Biochemist: The target is PerR, a bacterial peroxide-responsive repressor. Its sequence is: MITDGKDQTNMQNITDELLNKGIKPSFIRVSVLNYLRSSFDHPTIDLIYNSLKPTIPTLSKTSVYNTVELLADFDLINVVTIDKNESRYDGNIEFHGHFKCEKCNKLYDFRLLNLVYGDLEGFSIKSKDVYFTGVCRKCLKVYL

The starting design is an 87-residue minibinder: SEGLTPEERERRAVAQLIHAARYFRPMLEEYLNGPNVVIDADDMRTYYRMMAYLAREIAKLKEPGEELLRLFRILQVLVEKARKKGQ

Structure prediction before any mutation:
Amino acid sequence: MITDGKDQTNMQNITDELLNKGIKPSFIRVSVLNYLRSSFDHPTIDLIYNSLKPTIPTLSKTSVYNTVELLADFDLINVVTIDKNESRYDGNIEFHGHFKCEKCNKLYDFRLLNLVYGDLEGFSIKSKDVYFTGVCRKCLKVYL
Amino acid sequence: SEGLTPEERERRAVAQLIHAARYFRPMLEEYLNGPNVVIDADDMRTYYRMMAYLAREIAKLKEPGEELLRLFRILQVLVEKARKKGQ
């Protein structure tokens, strides 16, 4: 009893989370947020759309884009802009970093244990993004 | 699609429609029976578009099967209940 019972519980949790933010939990909004909270791929708009289309055949890309924009505006998801060609989206809103491997293009999450910075005394910080690029352990073993 | 017989393509289409209907049903039931959110015109538009899609796709099938037709009838009842609750 993994999928059906778990899916309903996740949908109720998602519904409650949207309600707590003052967002009406419509069918599309619940579905998109649930997908992103279950995804570890940092999907693009196209990937979100194509993954949900079999389940929601009447889904449009415009609805996905508008929903993702709404969710990001309310801090329910994060926008990952490490790729200058297209945005990716991250349902994990706990503070963490992203590493992009320049060889395989895989995007890795990593924990930030501490972030020390200076020269911002008296500033108001609205967001922090930590992006690393390099070569992942797997690619170092294959190519080096 | 390529390399599939017409019968194989139809069976896949039926399975896909059943999958979508089974996803849609509990979401609609939750709204109708839960401690709830008001059903508005945008909700009803979403429900009607899904029902129109299912009806069009079912009409294309030679053998939609008992399960798909049963799910469609259940959804018709649920969407009507949503309409009445919203108005």

Where does it sit?

Structural biologist: On a site formed by the target's N-terminal region, the stretch from K24 to S31, and the helix end and loop from P54 to T58. All the structures and binding changes here are computational predictions, not experimental observations. Each mutant is built on the best design so far, the working design, and compared with it.

Biochemist: Do the swaps A20→N and E30→V, both in helix 1, hurt binding?

Structural biologist: No, they are predicted to help greatly. A20 only rests against target P57, whereas N20 keeps that contact and hydrogen-bonds to the backbone of target P54 and T55. Position 30 trades a charged side chain against target Q12 for a nonpolar one against T15. Binder Q16 also gains a hydrogen bond to the target's P54 backbone. The credit can't be divided between the swaps, and both carry forward.

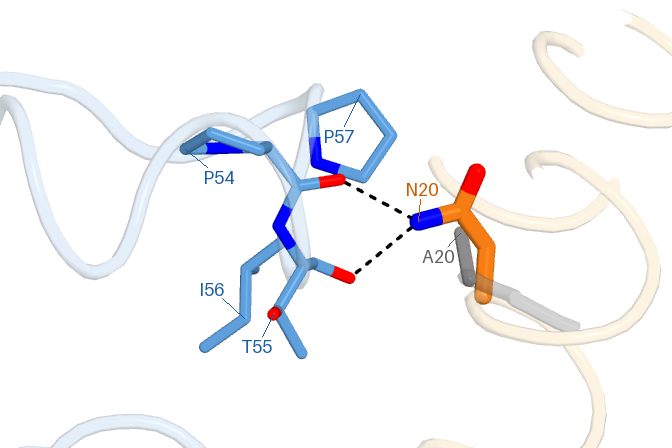
A20→N beside target P54, T55, I56 and P57, with the old side chain gray, the new one orange and target residues blue. In every panel, a dashed line is a polar contact in that particular model; some don't hold up in repeat predictions, and the text doesn't count them.

Biochemist: Do Q16→Y and Y23→H compromise binding relative to the working design?

Structural biologist: Yes, severely, in the prediction. Both alter helix 1, where Q16 bonds to the target backbone and Y23 lies among target M11, F27, S31, T55 and I56, hydrogen-bonding to S31. The mutant has no reliable placement. A smaller, more polar histidine may fill that pocket poorly, but either swap could be responsible.

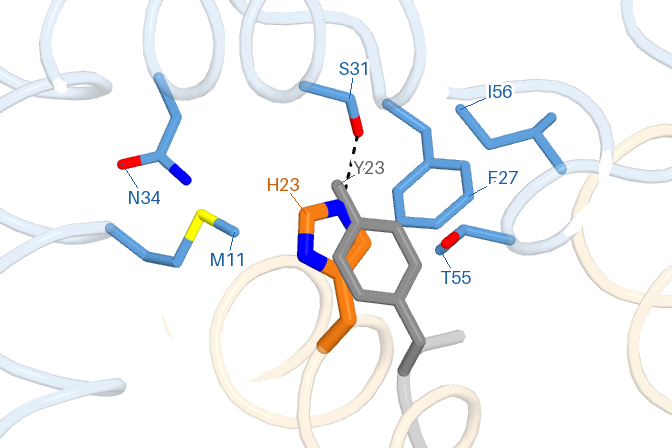
Y23→H among target M11, F27, S31, N34, T55 and I56.

Biochemist: True or false: the D43→L mutant would outperform the working design.

Structural biologist: False, it is expected to do far worse. D43, in helix 2, forms a salt bridge with target K24. Leucine makes no lasting contact, and binder V38 loses its backbone hydrogen bond to K24 too. The aspartate may help hold that lysine in place.

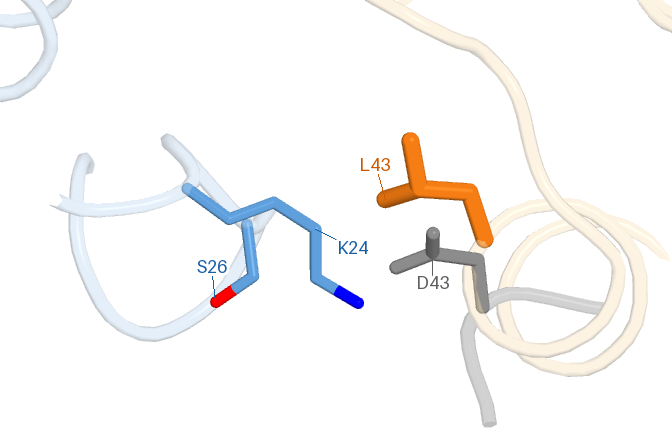
D43→L with target K24 and S26.

Biochemist: Is F24→H an improvement over the working design?

Structural biologist: No, it's a large predicted step backward. Binder F24, in helix 1, lies against target F27, and with histidine no dependable complex emerges. That suggests this contact needs a nonpolar ring, and a polar one won't do.

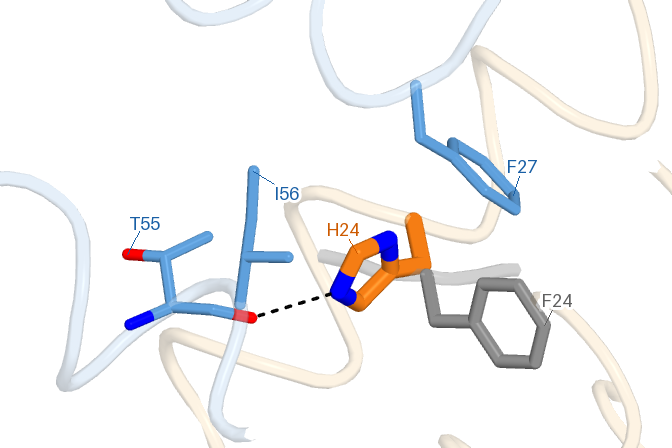
F24→H near target F27, T55 and I56.

Biochemist: Where does T46→V stand relative to the working design?

Structural biologist: About level in computed binding, so T46 stays. Threonine and valine have similar shapes, and from this helix 2 position each only grazes target F27. Binder V37 picks up a contact with target P25, without evident benefit.

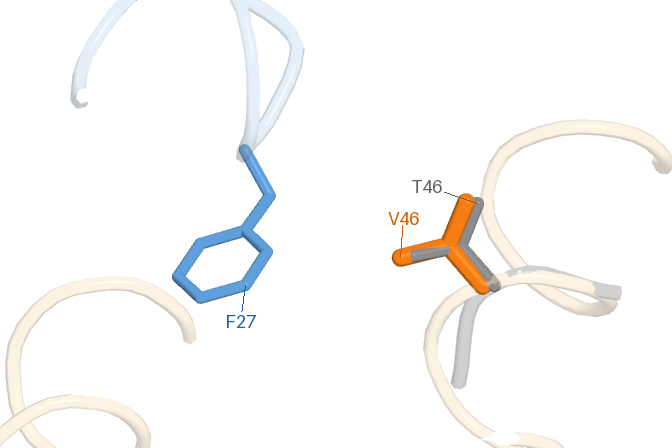
T46→V beside target F27.

Biochemist: How should M50→Y be ranked against the working design?

Structural biologist: Roughly level, as modelled, and it isn't kept. M50, in helix 2, touches target I56 and P57. Tyrosine adds contact with target F27 and a hydrogen bond to the T55 backbone, but binder N20 loses its own bond to that backbone and its contact with P57. The gains and losses may cancel.

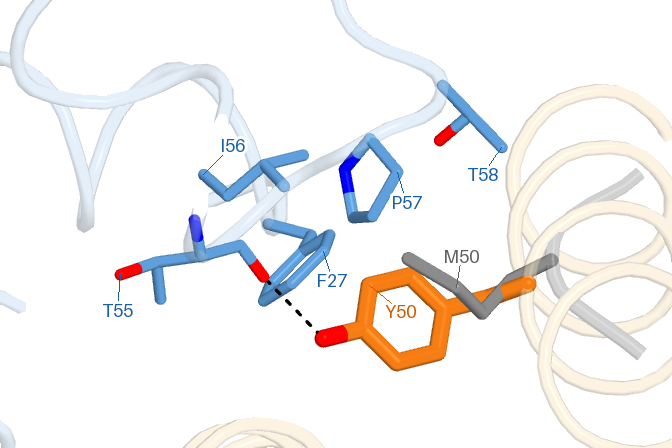
M50→Y with target F27 and T55 through T58.

Biochemist: Does M27→F hurt binding?

Structural biologist: No, predicted binding improves, and the swap joins the working design. The helix 1 methionine meets target M11, F27 and V30; phenylalanine keeps those and reaches S26. The binder's own V30 also gains contacts with target Q8, M11 and Q12, though binder M50 leaves target I56. A broad, rigid ring probably fits this mostly hydrophobic patch better than a flexible chain.

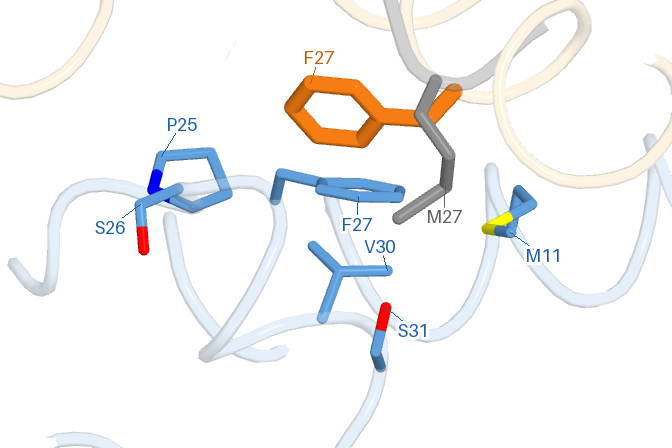
M27→F among target M11, P25, S26, F27, V30 and S31.

Biochemist: Does E29→R compromise binding?

Structural biologist: Yes, the predicted loss is large. E29, in helix 1, only brushes target Q8, yet the arginine mutant can't be placed with confidence. Reversing the charge may matter, but the contacts don't explain it.

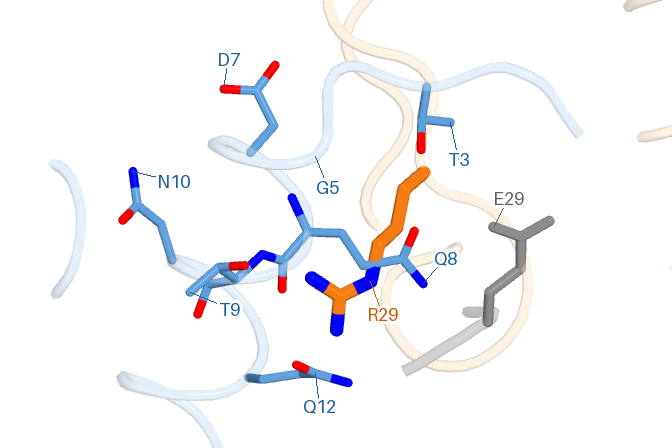
E29→R laid onto the earlier design's pose, near target D7, Q8 and Q12.

Biochemist: True or false: D40→F with R70→Q would outperform the working design.

Structural biologist: False, the pair is predicted to underperform. D40, in a binder loop, forms a salt bridge with target K24, whereas phenylalanine can only lean against the lysine. Position 70, in helix 3, has no steady contact either way. Losing the charge pair is a plausible cause, though the swaps aren't separated.

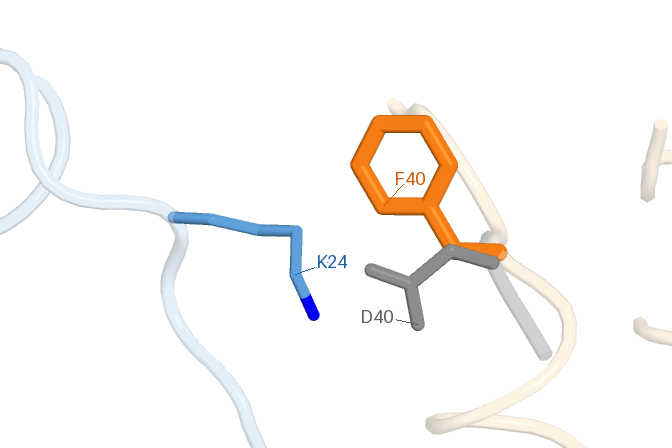
D40→F beside target K24.

Biochemist: Is V14→I an improvement?

Structural biologist: No, its modelled binding is about on par, so V14 stays. Neither residue engages the target consistently from this part of helix 1, so the extra carbon presumably has little to offer.

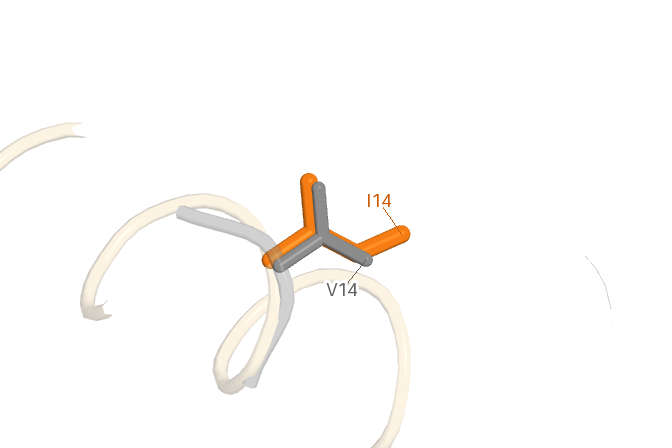
V14→I, with no target residue close enough to be drawn.

Biochemist: Where does Y23→W stand relative to the working design?

Structural biologist: About level, by prediction. Tryptophan preserves tyrosine's contacts, including a hydrogen bond to target S31, and extends to N34. Binder R49 and M50 also gain contacts with target T58 and F27, respectively. The pocket seems to accept either large ring with a hydrogen-bond donor, and Y23 remains.

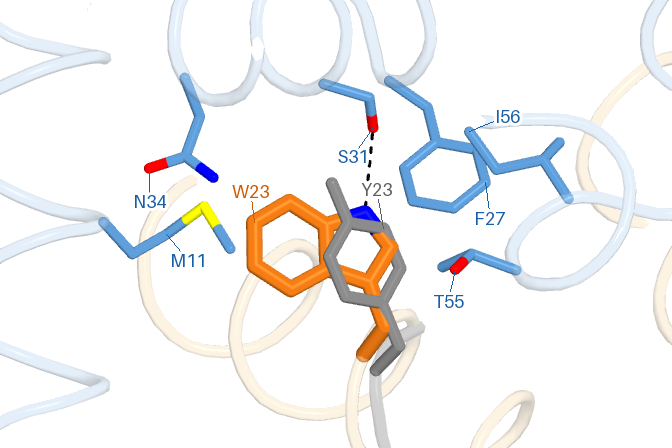
Y23→W among target M11, F27, S31, N34, T55 and I56.

Biochemist: How should D43→A be ranked?

Structural biologist: Below the working design in computed binding. The salt bridge to target K24 gives way to a glancing touch. Since alanine and leucine both fall short here, the missing negative charge is the likely common cause.

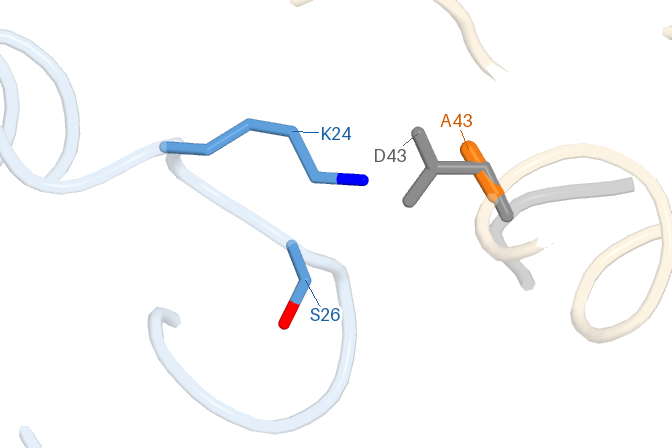
D43→A with target K24 and S26.

Biochemist: Do R25→N and F27→V together hurt binding?

Structural biologist: Yes, they are predicted to hurt it badly. In helix 1, R25 has no stable target contact, while binder F27 covers target M11, S26, F27 and V30. The mutant finds no convincing binding position. Valine may be too short for that patch, although the other swap could contribute.

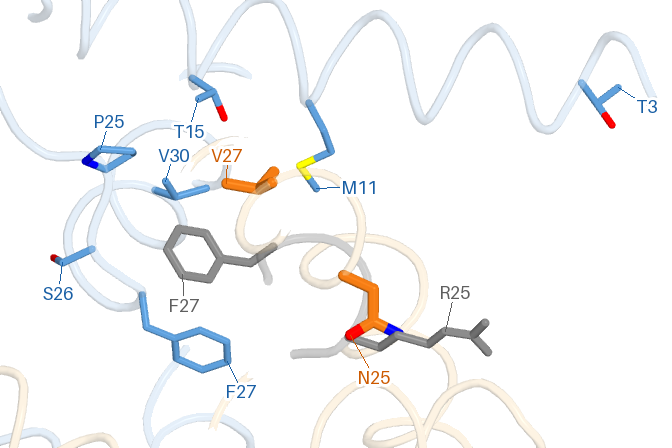
F27→V and R25→N near target M11, T15, P25, S26, F27 and V30.

Biochemist: Does L28→Q compromise binding?

Structural biologist: Yes, heavily, as modelled. L28 has no persistent contact with the target, yet with glutamine the arrangement of the complex becomes uncertain. Interface contacts don't account for that; perhaps the leucine supports helix 1 within the binder's own fold.

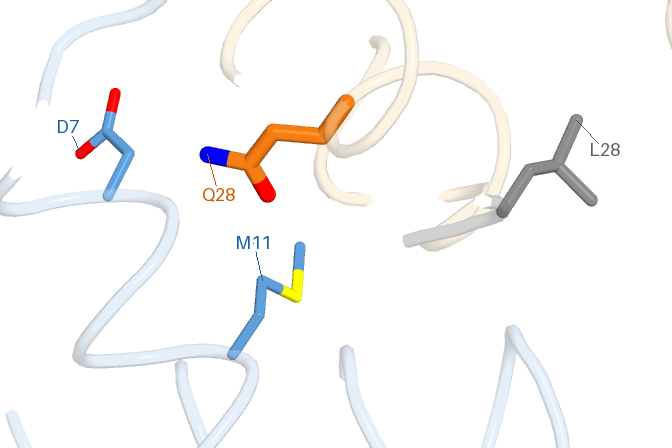
L28→Q laid onto the earlier design's pose, with target D7 and M11.

Biochemist: True or false: Y31→Q would outperform the working design.

Structural biologist: True, it is expected to bind better, and it carries forward. Y31, in helix 1, presses on target P25, while glutamine just skims T15 and P25. Binder D40 gains packing against target K24, and binder R49 against target T58, while binder V30 loses target Q8. Removing the ring may let the binder settle differently, since glutamine's own contacts explain little.

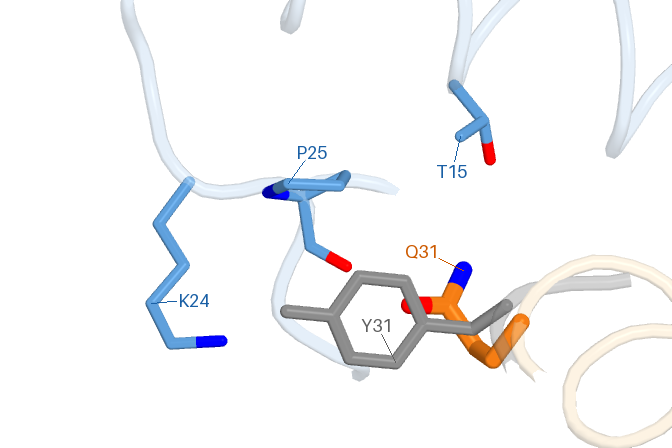
Y31→Q near target T15, K24 and P25.

Biochemist: Is Q16→Y on its own an improvement?

Structural biologist: No, it's a major setback in predicted binding. Q16 hydrogen-bonds to the backbone of target P54, and the tyrosine mutant has no trustworthy placement. A bulky ring probably can't reproduce the amide's geometry. This swap could therefore explain the earlier result with Y23→H, leaving histidine's own effect unknown.

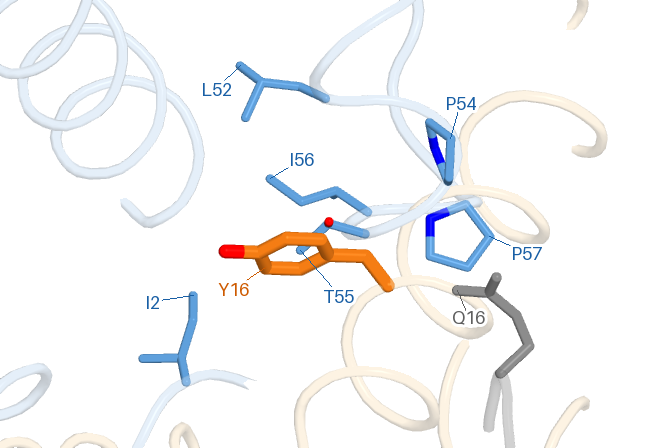
Q16→Y laid onto the earlier design's pose, near target I2, L52, P54 and T55.

Biochemist: Where does F27→L with V38→I stand?

Structural biologist: Far behind the working design, in the prediction. Leucine still meets target M11, F27 and V30 but misses S26. In the binder loop, I38 scarcely reaches target K24, and V38's backbone hydrogen bond is gone. New contacts, including a hydrogen bond from binder Q31 to the target's P25 backbone, don't compensate. Either swap, or both, may be to blame.

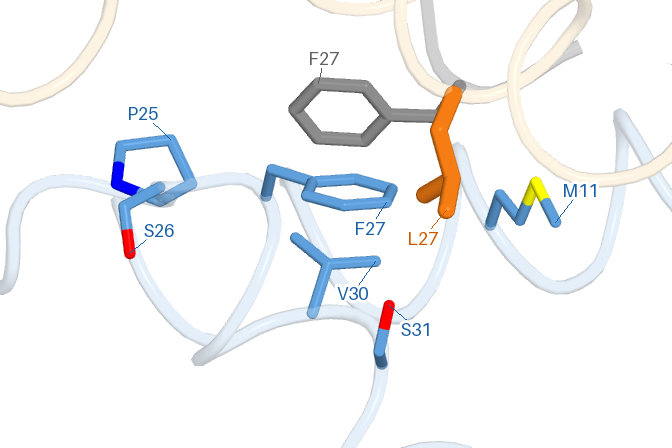
F27→L among target M11, P25, S26, F27, V30 and S31.

Biochemist: How should Q31→Y with M50→V be ranked?

Structural biologist: Below the working design in modelled binding. Tyrosine returns to target P25. M50 lies against target F27, P57 and T58, whereas the shorter valine only grazes F27 and T58. Target K24 also loses its hydrogen bond with binder V38 and its packing with D40. Undoing a favorable swap probably costs something, so valine's share is unclear.

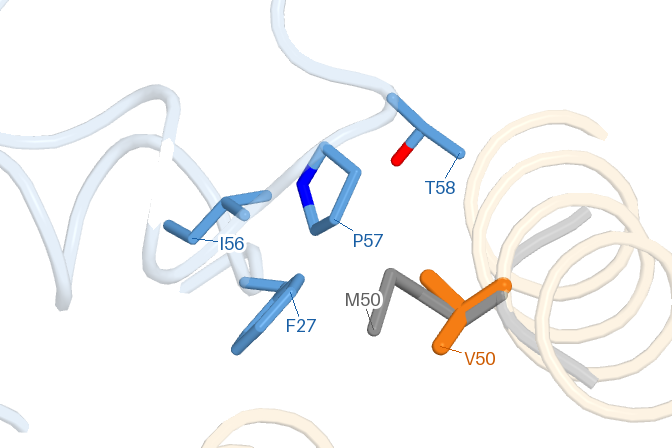
M50→V with target F27, I56, P57 and T58.

Biochemist: Does F27→G hurt binding?

Structural biologist: Yes, predicted binding falls sharply. Glycine removes the side chain that covers target M11, S26, F27 and V30, and no well-defined complex remains. It likely leaves that patch bare and may loosen helix 1 as well.

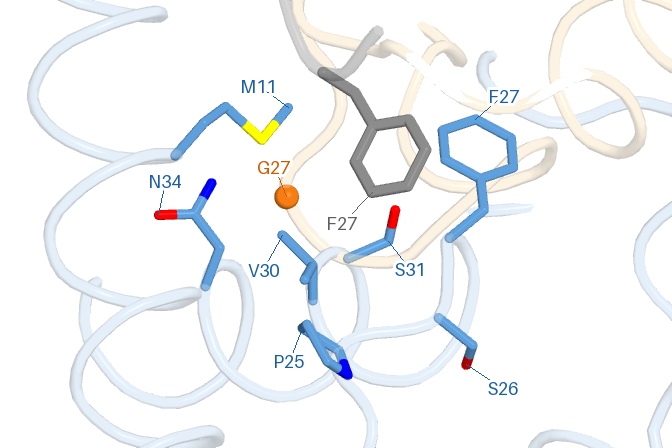
F27→G laid onto the earlier design's pose, near target M11, S26, F27 and V30.

Biochemist: Which design comes out best overall?

Structural biologist: The one carrying A20→N, M27→F, E30→V and Y31→Q. It has a confidently modelled interface and is predicted to bind far better than the start. Its sequence is: SEGLTPEERERRAVAQLIHNARYFRPFLEVQLNGPNVVIDADDMRTYYRMMAYLAREIAKLKEPGEELLRLFRILQVLVEKARKKGQ

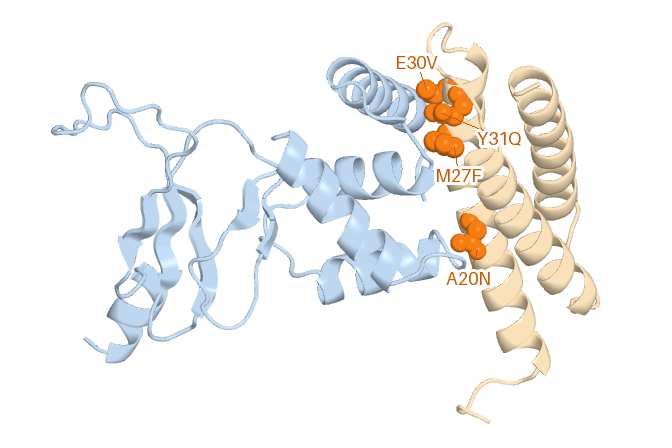
The whole final complex, with the target pale blue, the binder pale orange and side chains that differ from the start as orange spheres.

Biochemist: So what does this target want from a binder?

Structural biologist: The predictions favor an aromatic center on helix 1, facing the patch around target M11 and F27: tyrosine or tryptophan at binder position 23, hydrogen-bonding to target S31, and phenylalanines at 24 and 27. Beside them, the amides of binder Q16 and N20 bond to the target backbone at P54 and T55, while binder V30 supplies a small nonpolar contact, though N20 and V30 are supported only as a pair.

Near target K24, they favor aspartate at binder position 43, probably also at 40, and an intact backbone hydrogen bond from binder V38. Glutamine is preferred to tyrosine at position 31, and methionine or tyrosine serves at 50, next to target P57.

They argue against shrinking binder F27, putting histidine at 24 or tyrosine at 16, and removing the charge at 43. They also disfavor L28→Q and E29→R, so a residue with little target contact isn't necessarily free to change.